# Tuning a minibinder against a DUF222 domain-containing protein

The binder covers a mostly helical surface of a DUF222 domain-containing protein from Nonomuraea, where charged side chains surround small hydrophobic ones and a short loop. All structures and binding outcomes here are model predictions, not assay measurements.

Target sequence: MTQDGDAGVPGSLAKVLADVAAERAAQDARWGTQVLPDGTGGDRAVAESGVARHATDTAAREGALTWRHVLAEEVLEAFAETEPGRLRAELVQVAAVAVKWAQALDRRPSGRPGSTTGVPP

Starting binder, 67 residues: LLEFFREFPEYPDDPELFEEAYQLAYEIVREEIAREGGDEEEDEEEIERRIEQFAYVLYRRLRRAAR

The predicted pose of the binder on its target:
């Protein structure tokens, strides 16, 4: 049914990760190493993560979950986190959601007439 | 459902935790359907999608709490 092992499979993890790595290299070439405080934490950040969690829960329970919901919740959870190890883990989750969303966009058949029935992702 | 998480090899696969999240999502969604009357034309595919989406959300949250 699919051609998972083919280099031509749209939306592969490897393809998106290569694009991310290229962007990171370009950022380093332009700006070098940057030093900034995290800026995370505080009661407002915690409250905002709760609002996003509620919106995400509601959407998911109703079958209306979107990529925007998933990413927004993860980002706002990271904004509420102050412990460096936990913050790093949250940022890896943020990146993973963004990568999966990009993969979904790459696999979307919107510009490909004649797709089979049943529209998957 | 468990194959859904195999696309992220950088993250540990935790099928036992996912089963817990799925069971909770199932209970909540089914209770919501019962409160809604349960006589709508909502098909089983839509119900399954609601359960799967909520299980995914709960799983991610439980993974975060366990770190």
């Amino acid at each position: 049914m699919t051609q998972d092992g083919d280099a031509g499979v749209p939306g592969s993890l490897a393809k998106v990760l290569a694009d991310v790595a290229a962007e990171r290299a370009a950022q380093d070439a332009r700006w070098g190493t940057q030093v900034l405080p995290d800026g995370t934490g505080g009661d407002r950040a915690v409250a905002e993560s709760g609002v996003a969690r509620h919106a995400t829960d509601t959407a998911a329970r109703e079958g209306a979950l979107t990529w925007r919901h998933v990413l927004a919740e993860e980002v706002l959870e990271a904004f509420a986190e102050t412990e460096p190890g936990r913050l790093r883990a949250e940022l890896v989750q943020v990146a993973a959601v963004a990568v999966k969303w990009a993969q979904a966009l790459d696999r979307r058949p919107s510009g490909r007439p004649g797709s089979t029935t049943g529209v998957p992702p | 459902l468990l194959e859904f998480f195999r696309e992220f090899p950088e993250y540990p696969d935790d099928p036992e935790l996912f089963e817990e999240a799925y069971q909770l999502a199932y209970e909540i969604v089914r209770e919501e359907i019962a409160r809604e009357g349960g006589d709508e034309e909502e098909d089983e595919e839509e119900i399954e999608r609601r359960i799967e989406q909520f299980a995914y959300v709960l799983y991610r949250r439980l993974r975060r709490a366990a770190r």

Edits always refer to the binder.

## Trial 1: F4H, Q53M, F54L, R64E

Q: In helix 3, Gln53 hydrogen-bonds to the backbone of target Ala64 and Leu65, Phe54 rests on target Asp57, Ala60 and Arg61, and Arg64 pairs with target Glu74 and Glu90. Phe4 has no steady contact. Would these edits hurt binding?

A: Yes, they are predicted to hurt badly, and no reliable pose emerges. Methionine lacks glutamine's hydrogen-bonding amide, and Glu64 would face like charges, though neither effect is isolated.

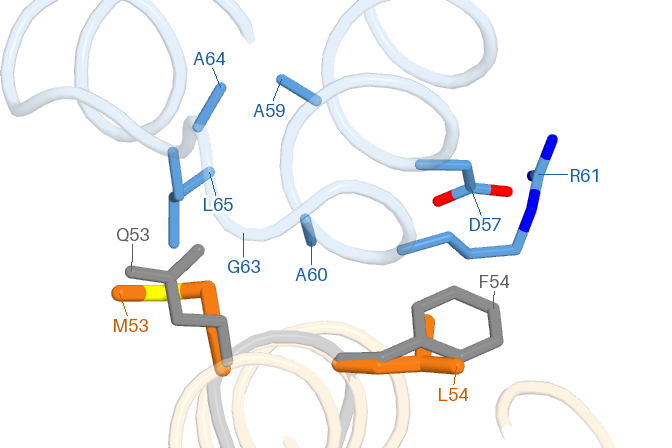
Q53M and F54L overlaid near target Ala60, Arg61 and Leu65, with old side chains gray, new ones orange and target residues blue. In every panel, a dashed line is a polar contact in that particular model; the text goes by what most predictions agree on, which may be fewer bonds.

## Trial 2: E32M, R50Y, R60H, R64N

Q: Glu32 in helix 2 forms a salt bridge with target Arg61, whose backbone hydrogen-bonds to binder Arg50. Binder Arg60 and Arg64 both pair with target Glu74. Do these edits leave affinity intact?

A: No, predicted affinity drops sharply, and the model cannot place the binder. Removing several complementary charges together is a likely cause.

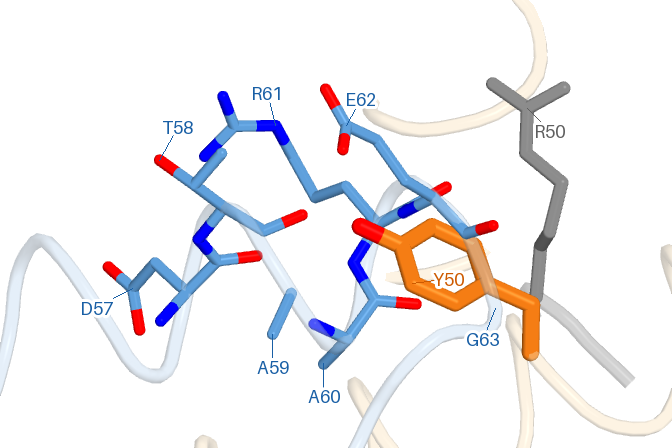
R50Y overlaid near target Arg61 and Glu62.

## Trial 3: E32R, E46Q, R49S

Q: Glu32 pairs with target Arg61, Glu46 grazes target Glu62, and Arg49 hydrogen-bonds to the backbone of target Gly63. Would this variant bind less well than the best design so far?

A: Yes, far less well in the prediction, with no dependable pose. Arg32 may repel target Arg61, and serine is probably too short to reach the loop.

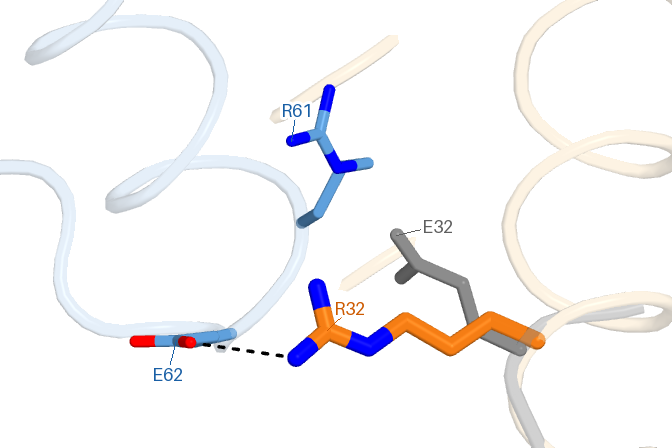
E32R with target Arg61 and Glu62.

## Trial 4: E7M, R60T

Q: Glu7 in helix 1 has no steady contact, while Arg60 pairs with target Glu74. How does this variant fare?

A: It is predicted to fare much worse, and its placement is uncertain. Losing the Arg60 salt bridge is the likelier cause, since threonine is short and neutral.

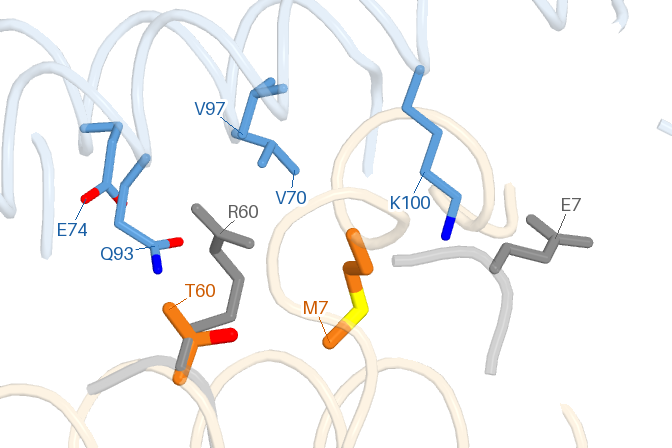
R60T and E7M overlaid, with target Val70, Glu74 and Gln93.

## Trial 5: Y11L, E32R, R49F, R67H

Q: Tyr11 in helix 1 lies against target Val92 and Gln93, and terminal Arg67 brushes target Arg86, Ala89 and Gln93. Glu32 and Arg49 engage target Arg61 and Gly63, respectively. Would I regret ordering this variant?

A: Probably; predicted binding gets much worse, without a trustworthy pose. As in trial 3, charge reversal at position 32 accompanies the loss of Arg49, so their effects cannot be separated.

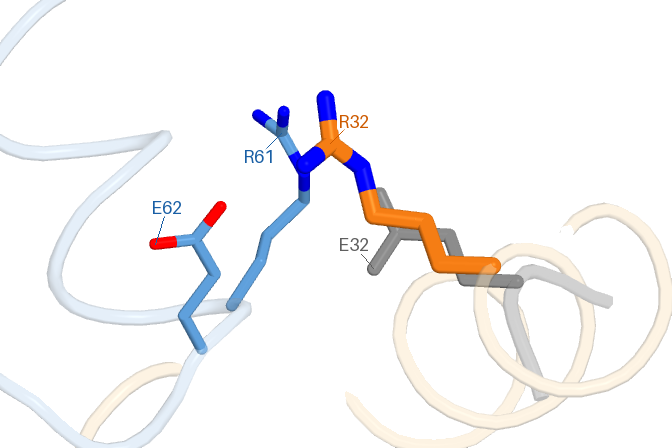
E32R overlaid near target Arg61 and Glu62.

## Trial 6: E7K, Y11E

Q: Glu7 has no lasting partner, and Tyr11 touches target Val92 and Gln93. Would these edits weaken binding?

A: No, the model expects no real effect, and the starting design stays. Neither new residue holds a contact, suggesting that Tyr11's packing is dispensable.

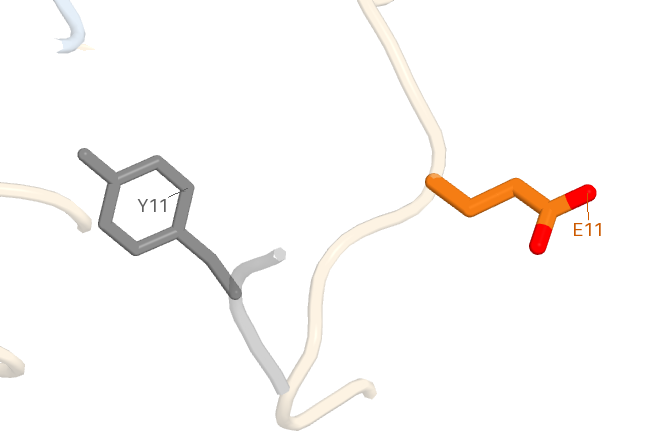
Y11E, with no target residue close enough to draw.

## Trial 7: E10Q, E32D, R50Q

Q: Glu10 skims target Leu13, Glu32 pairs with target Arg61, and Arg50 lies along target Arg61 and Glu62. Does affinity survive these edits?

A: No, computed affinity falls steeply, and no clear pose remains. Glutamine may be too short to reproduce Arg50's backbone hydrogen bond, but the other edits could contribute.

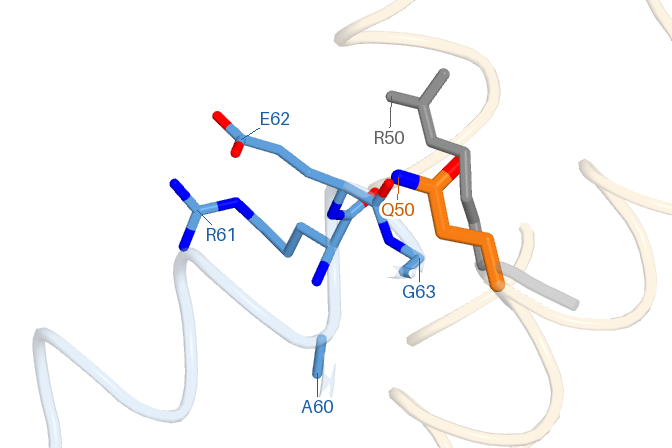
R50Q overlaid near target Arg61 and Glu62.

## Trial 8: R6K, E32D

Q: Arg6 has no steady contact, and Glu32 pairs with target Arg61. Would this variant bind less well?

A: No, it is predicted to bind better, and both edits carry forward. Asp32 keeps the salt bridge as the pose shifts. Binder Phe8 meets target Trp67 and binder Ile28 meets target Arg61, though binder Arg35 also nears that like charge. The added packing may explain the gain. Asp32's acceptance here points to R50Q or E10Q in trial 7.

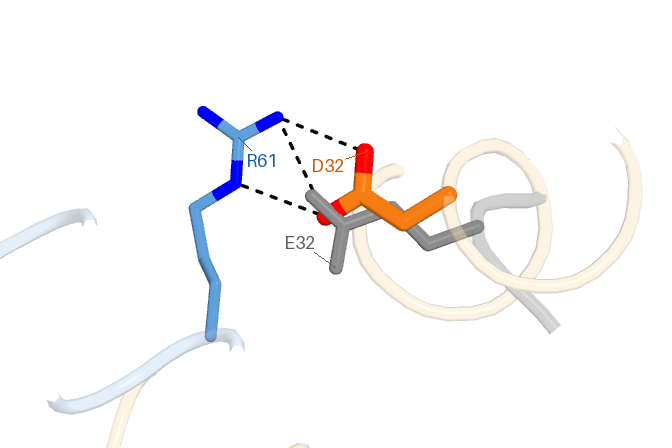
E32D with target Arg61.

## Trial 9: L2Y, D43S, F54Y

Q: Leu2 and the loop residue Asp43 have no steady contacts, while Phe54 covers target Asp57, Ala60 and Arg61. How does this variant compare with the best design so far?

A: It fares better in the prediction, and all three edits are kept. Tyr54 covers the same patch, and binder Arg61 gains a hydrogen bond to the backbone of target Arg53. Tyr2 and Ser43 make no steady contact. A hydroxyl-bearing ring may suit the patch's charged edges, but its contribution is not isolated.

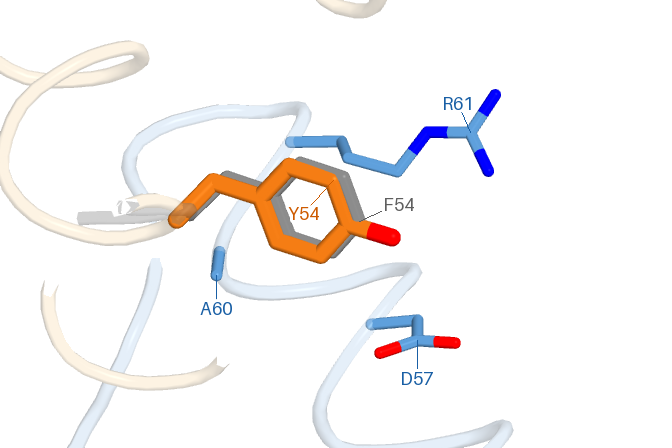
F54Y with target Asp57, Ala60 and Arg61.

## Trial 10: L1S, P9G, P12E, E40D

Q: Pro9 sits in helix 1, and Leu1, Pro12 and Glu40 in loops, all without steady target contacts. Would I regret ordering these edits?

A: No, predicted binding improves, and all four carry forward. The new residues have no steady contacts either, although binder Tyr11 regains its packing against target Val92. Replacing the prolines might let helix 1 settle differently, but the contacts do not really explain the gain.

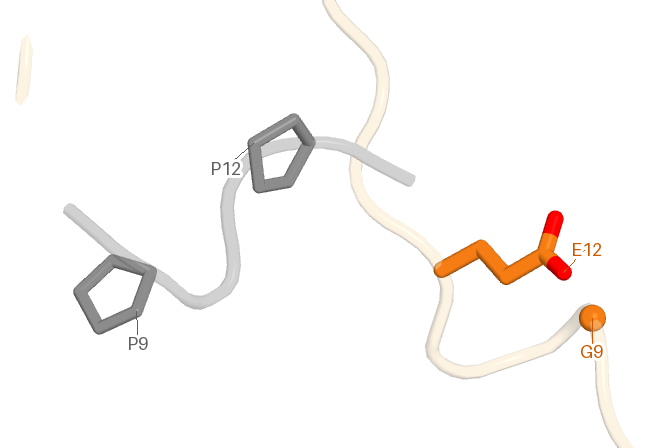
P9G and P12E, with no target residue close enough to draw.

## Trial 11: Y11M, Q53G

Q: Tyr11 now hydrogen-bonds to target Arg88 and touches target Val92. Gln53 nestles against target Ala60, Gly63 and Leu65 and bonds to the loop's backbone. Would these edits hurt binding?

A: Yes, the predicted loss is large. Met11 has no steady partner, and Gly53 only grazes target Ala60 and Leu65. Binder Arg49 and Tyr56 also lose their loop contacts, while binder Arg60 gains a hydrogen bond to target Gln93. Since Tyr11 was replaceable earlier, Q53G is the likelier cause: glycine has no side chain to grip the loop and favors helices poorly.

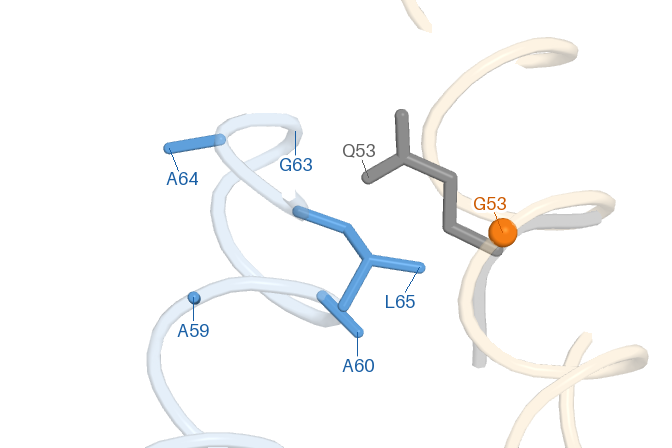
Q53G with target Ala60, Ala64 and Leu65.

## Trial 12: E10D, Y11F, Q23E

Q: Glu10 brushes target Ala89, Tyr11 engages target Arg88 and Val92, and Gln23 in helix 2 has no steady contact. Do these edits leave affinity intact?

A: Yes, predicted affinity is about the same, and the edits are not kept. None of the new residues holds a contact, so Tyr11's hydrogen bond seems to add little.

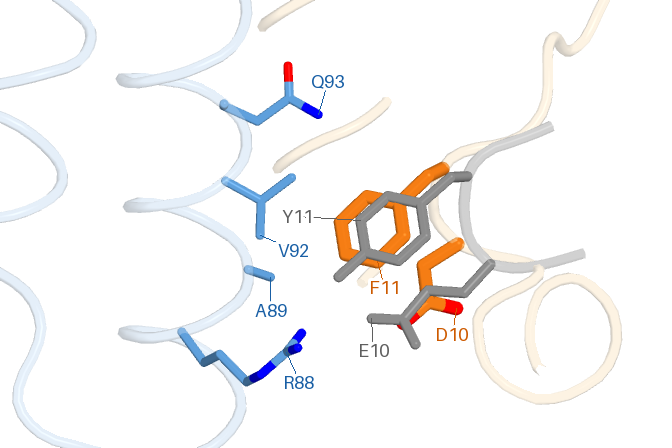
Y11F and E10D near target Arg88, Ala89 and Val92.

## Trial 13: R49T, V57I, R61L, R64V

Q: Arg49 bonds to target Gly63, and Val57 touches target Thr56 and Leu65. Binder Arg61 pairs with target Asp57 and Glu73, and Arg64 with target Glu73, Glu74, Glu77 and Glu90. Would this variant bind less well?

A: Yes, much less well by prediction, with no credible pose. Leucine and valine cannot balance the acidic cluster, a plausible cause. V57I cannot be judged separately.

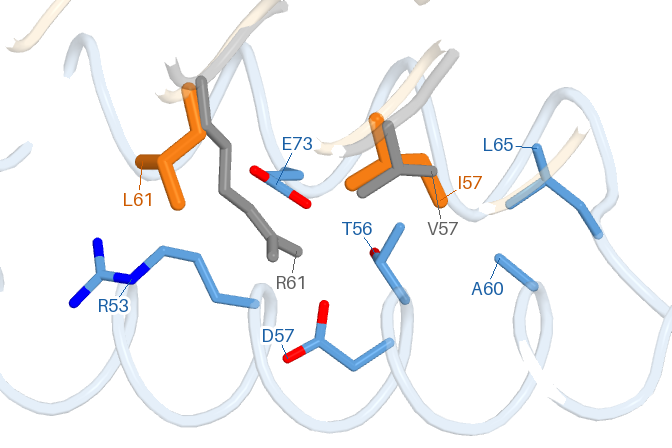
R61L and V57I overlaid near target Thr56, Asp57, Leu65 and Glu73.

## Trial 14: Y54K, R64L

Q: Tyr54 covers target Asp57, Ala60 and Arg61, and Arg64 reaches into the target's glutamate cluster. How does this variant fare?

A: Far worse, the model predicts, and it finds no firm placement. Leu64 cannot form salt bridges, while Lys54 probably trades ring packing for a positive charge beside target Arg61.

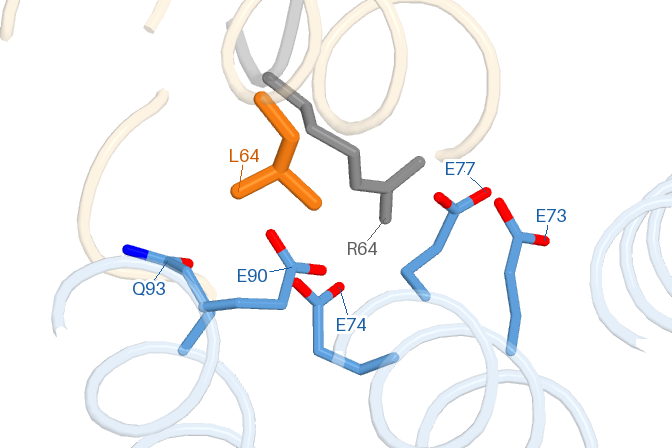
R64L overlaid near target Glu73, Glu74, Glu77 and Glu90.

## Trial 15: Q53R, R64K

Q: Gln53 bonds to the backbone of target Ala64 and Leu65, and Arg64 pairs with the clustered glutamates. Would I regret ordering this variant?

A: Probably; predicted binding is much weaker, and the pose shifts. Lys64 still pairs with target Glu74, Glu77 and Glu90, but not Glu73. Binder Arg53 only skims the loop, and binder Tyr11, Arg49 and Arg50 lose contacts. With most salt bridges at position 64 preserved, the lost Gln53 hydrogen bonds look the likelier cause, though lysine may contribute.

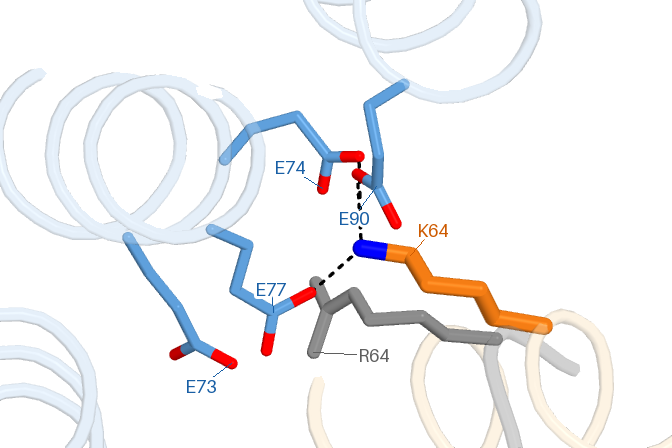
R64K with target Glu73, Glu74, Glu77 and Glu90.

## Trial 16: Y11F, D39E

Q: Tyr11 contacts target Arg88 and Val92, and the loop residue Asp39 has no steady partner. Would these edits hurt binding?

A: No, there is no real predicted effect, and the best design so far stays. Neither Phe11 nor Glu39 holds a contact, again suggesting that position 11 is peripheral.

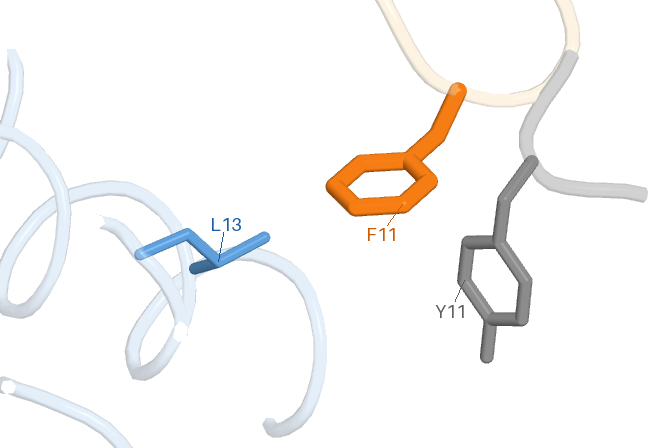
Y11F with target Leu13.

## Trial 17: I28M, Y56L, R61H

Q: Ile28 leans on target Arg61, Tyr56 on target Leu65 and Val70, and binder Arg61 pairs with target Asp57 and Glu73. Does affinity hold up under these edits?

A: No, predicted affinity drops greatly, and the binder adopts a different pose. Met28 meets target Val51 and His54, Leu56 grazes target Arg44, and His61 brushes target Glu48 and Val51. Smaller leucine and mostly neutral histidine probably cannot hold the original site.

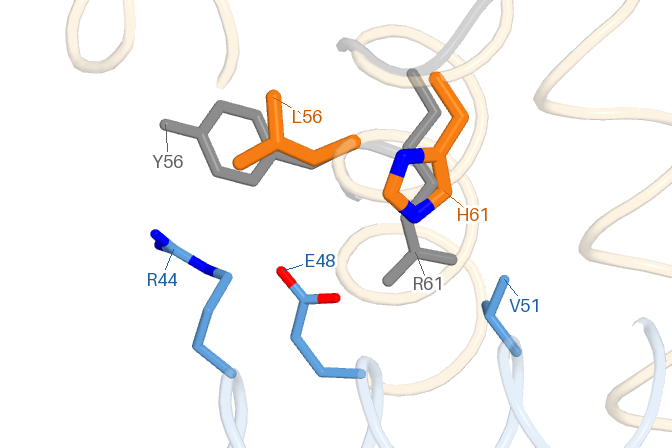
R61H and Y56L near target Arg44, Glu48 and Val51.

## What this target wants from a binder

The best design overall comes from trial 10 and combines the edits of trials 8, 9 and 10. It is predicted to bind far better than the start, with a confidently modelled interface.

Final binder: SYEFFKEFGEYEDDPELFEEAYQLAYEIVREDIAREGGDDEESEEEIERRIEQYAYVLYRRLRRAAR

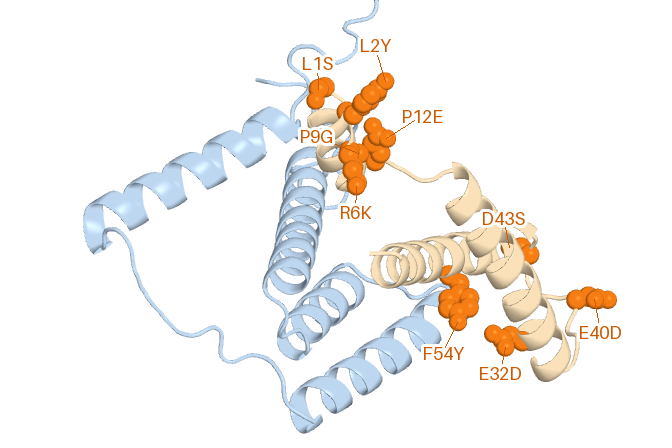
The final complex, with the target pale blue, the binder pale orange and side chains changed from the start as orange spheres.

The predictions favor an interface carried by binder helix 3. Arginines at positions 60, 61 and 64 meet the target's acidic patch of Asp57, Glu73, Glu74, Glu77 and Glu90. Binder Arg49, Arg50 and Gln53 hydrogen-bond to the target backbone from Arg61 to Leu65. Between these anchors, aromatic rings at binder positions 54 and 56, with Val57, cover the surface around target Ala60, Leu65 and Val70. From helix 2, an acid at position 32 and nearby Ile28 engage target Arg61.

Binder position 11 tolerates glutamate or phenylalanine, and most retained edits lie away from the interface. The predictions argue against removing the helix 3 arginines, replacing Gln53, giving up the aromatic rings or making position 32 positive. Since every trial combines edits, these are preferences inferred from patterns, not the isolated effects of single residues.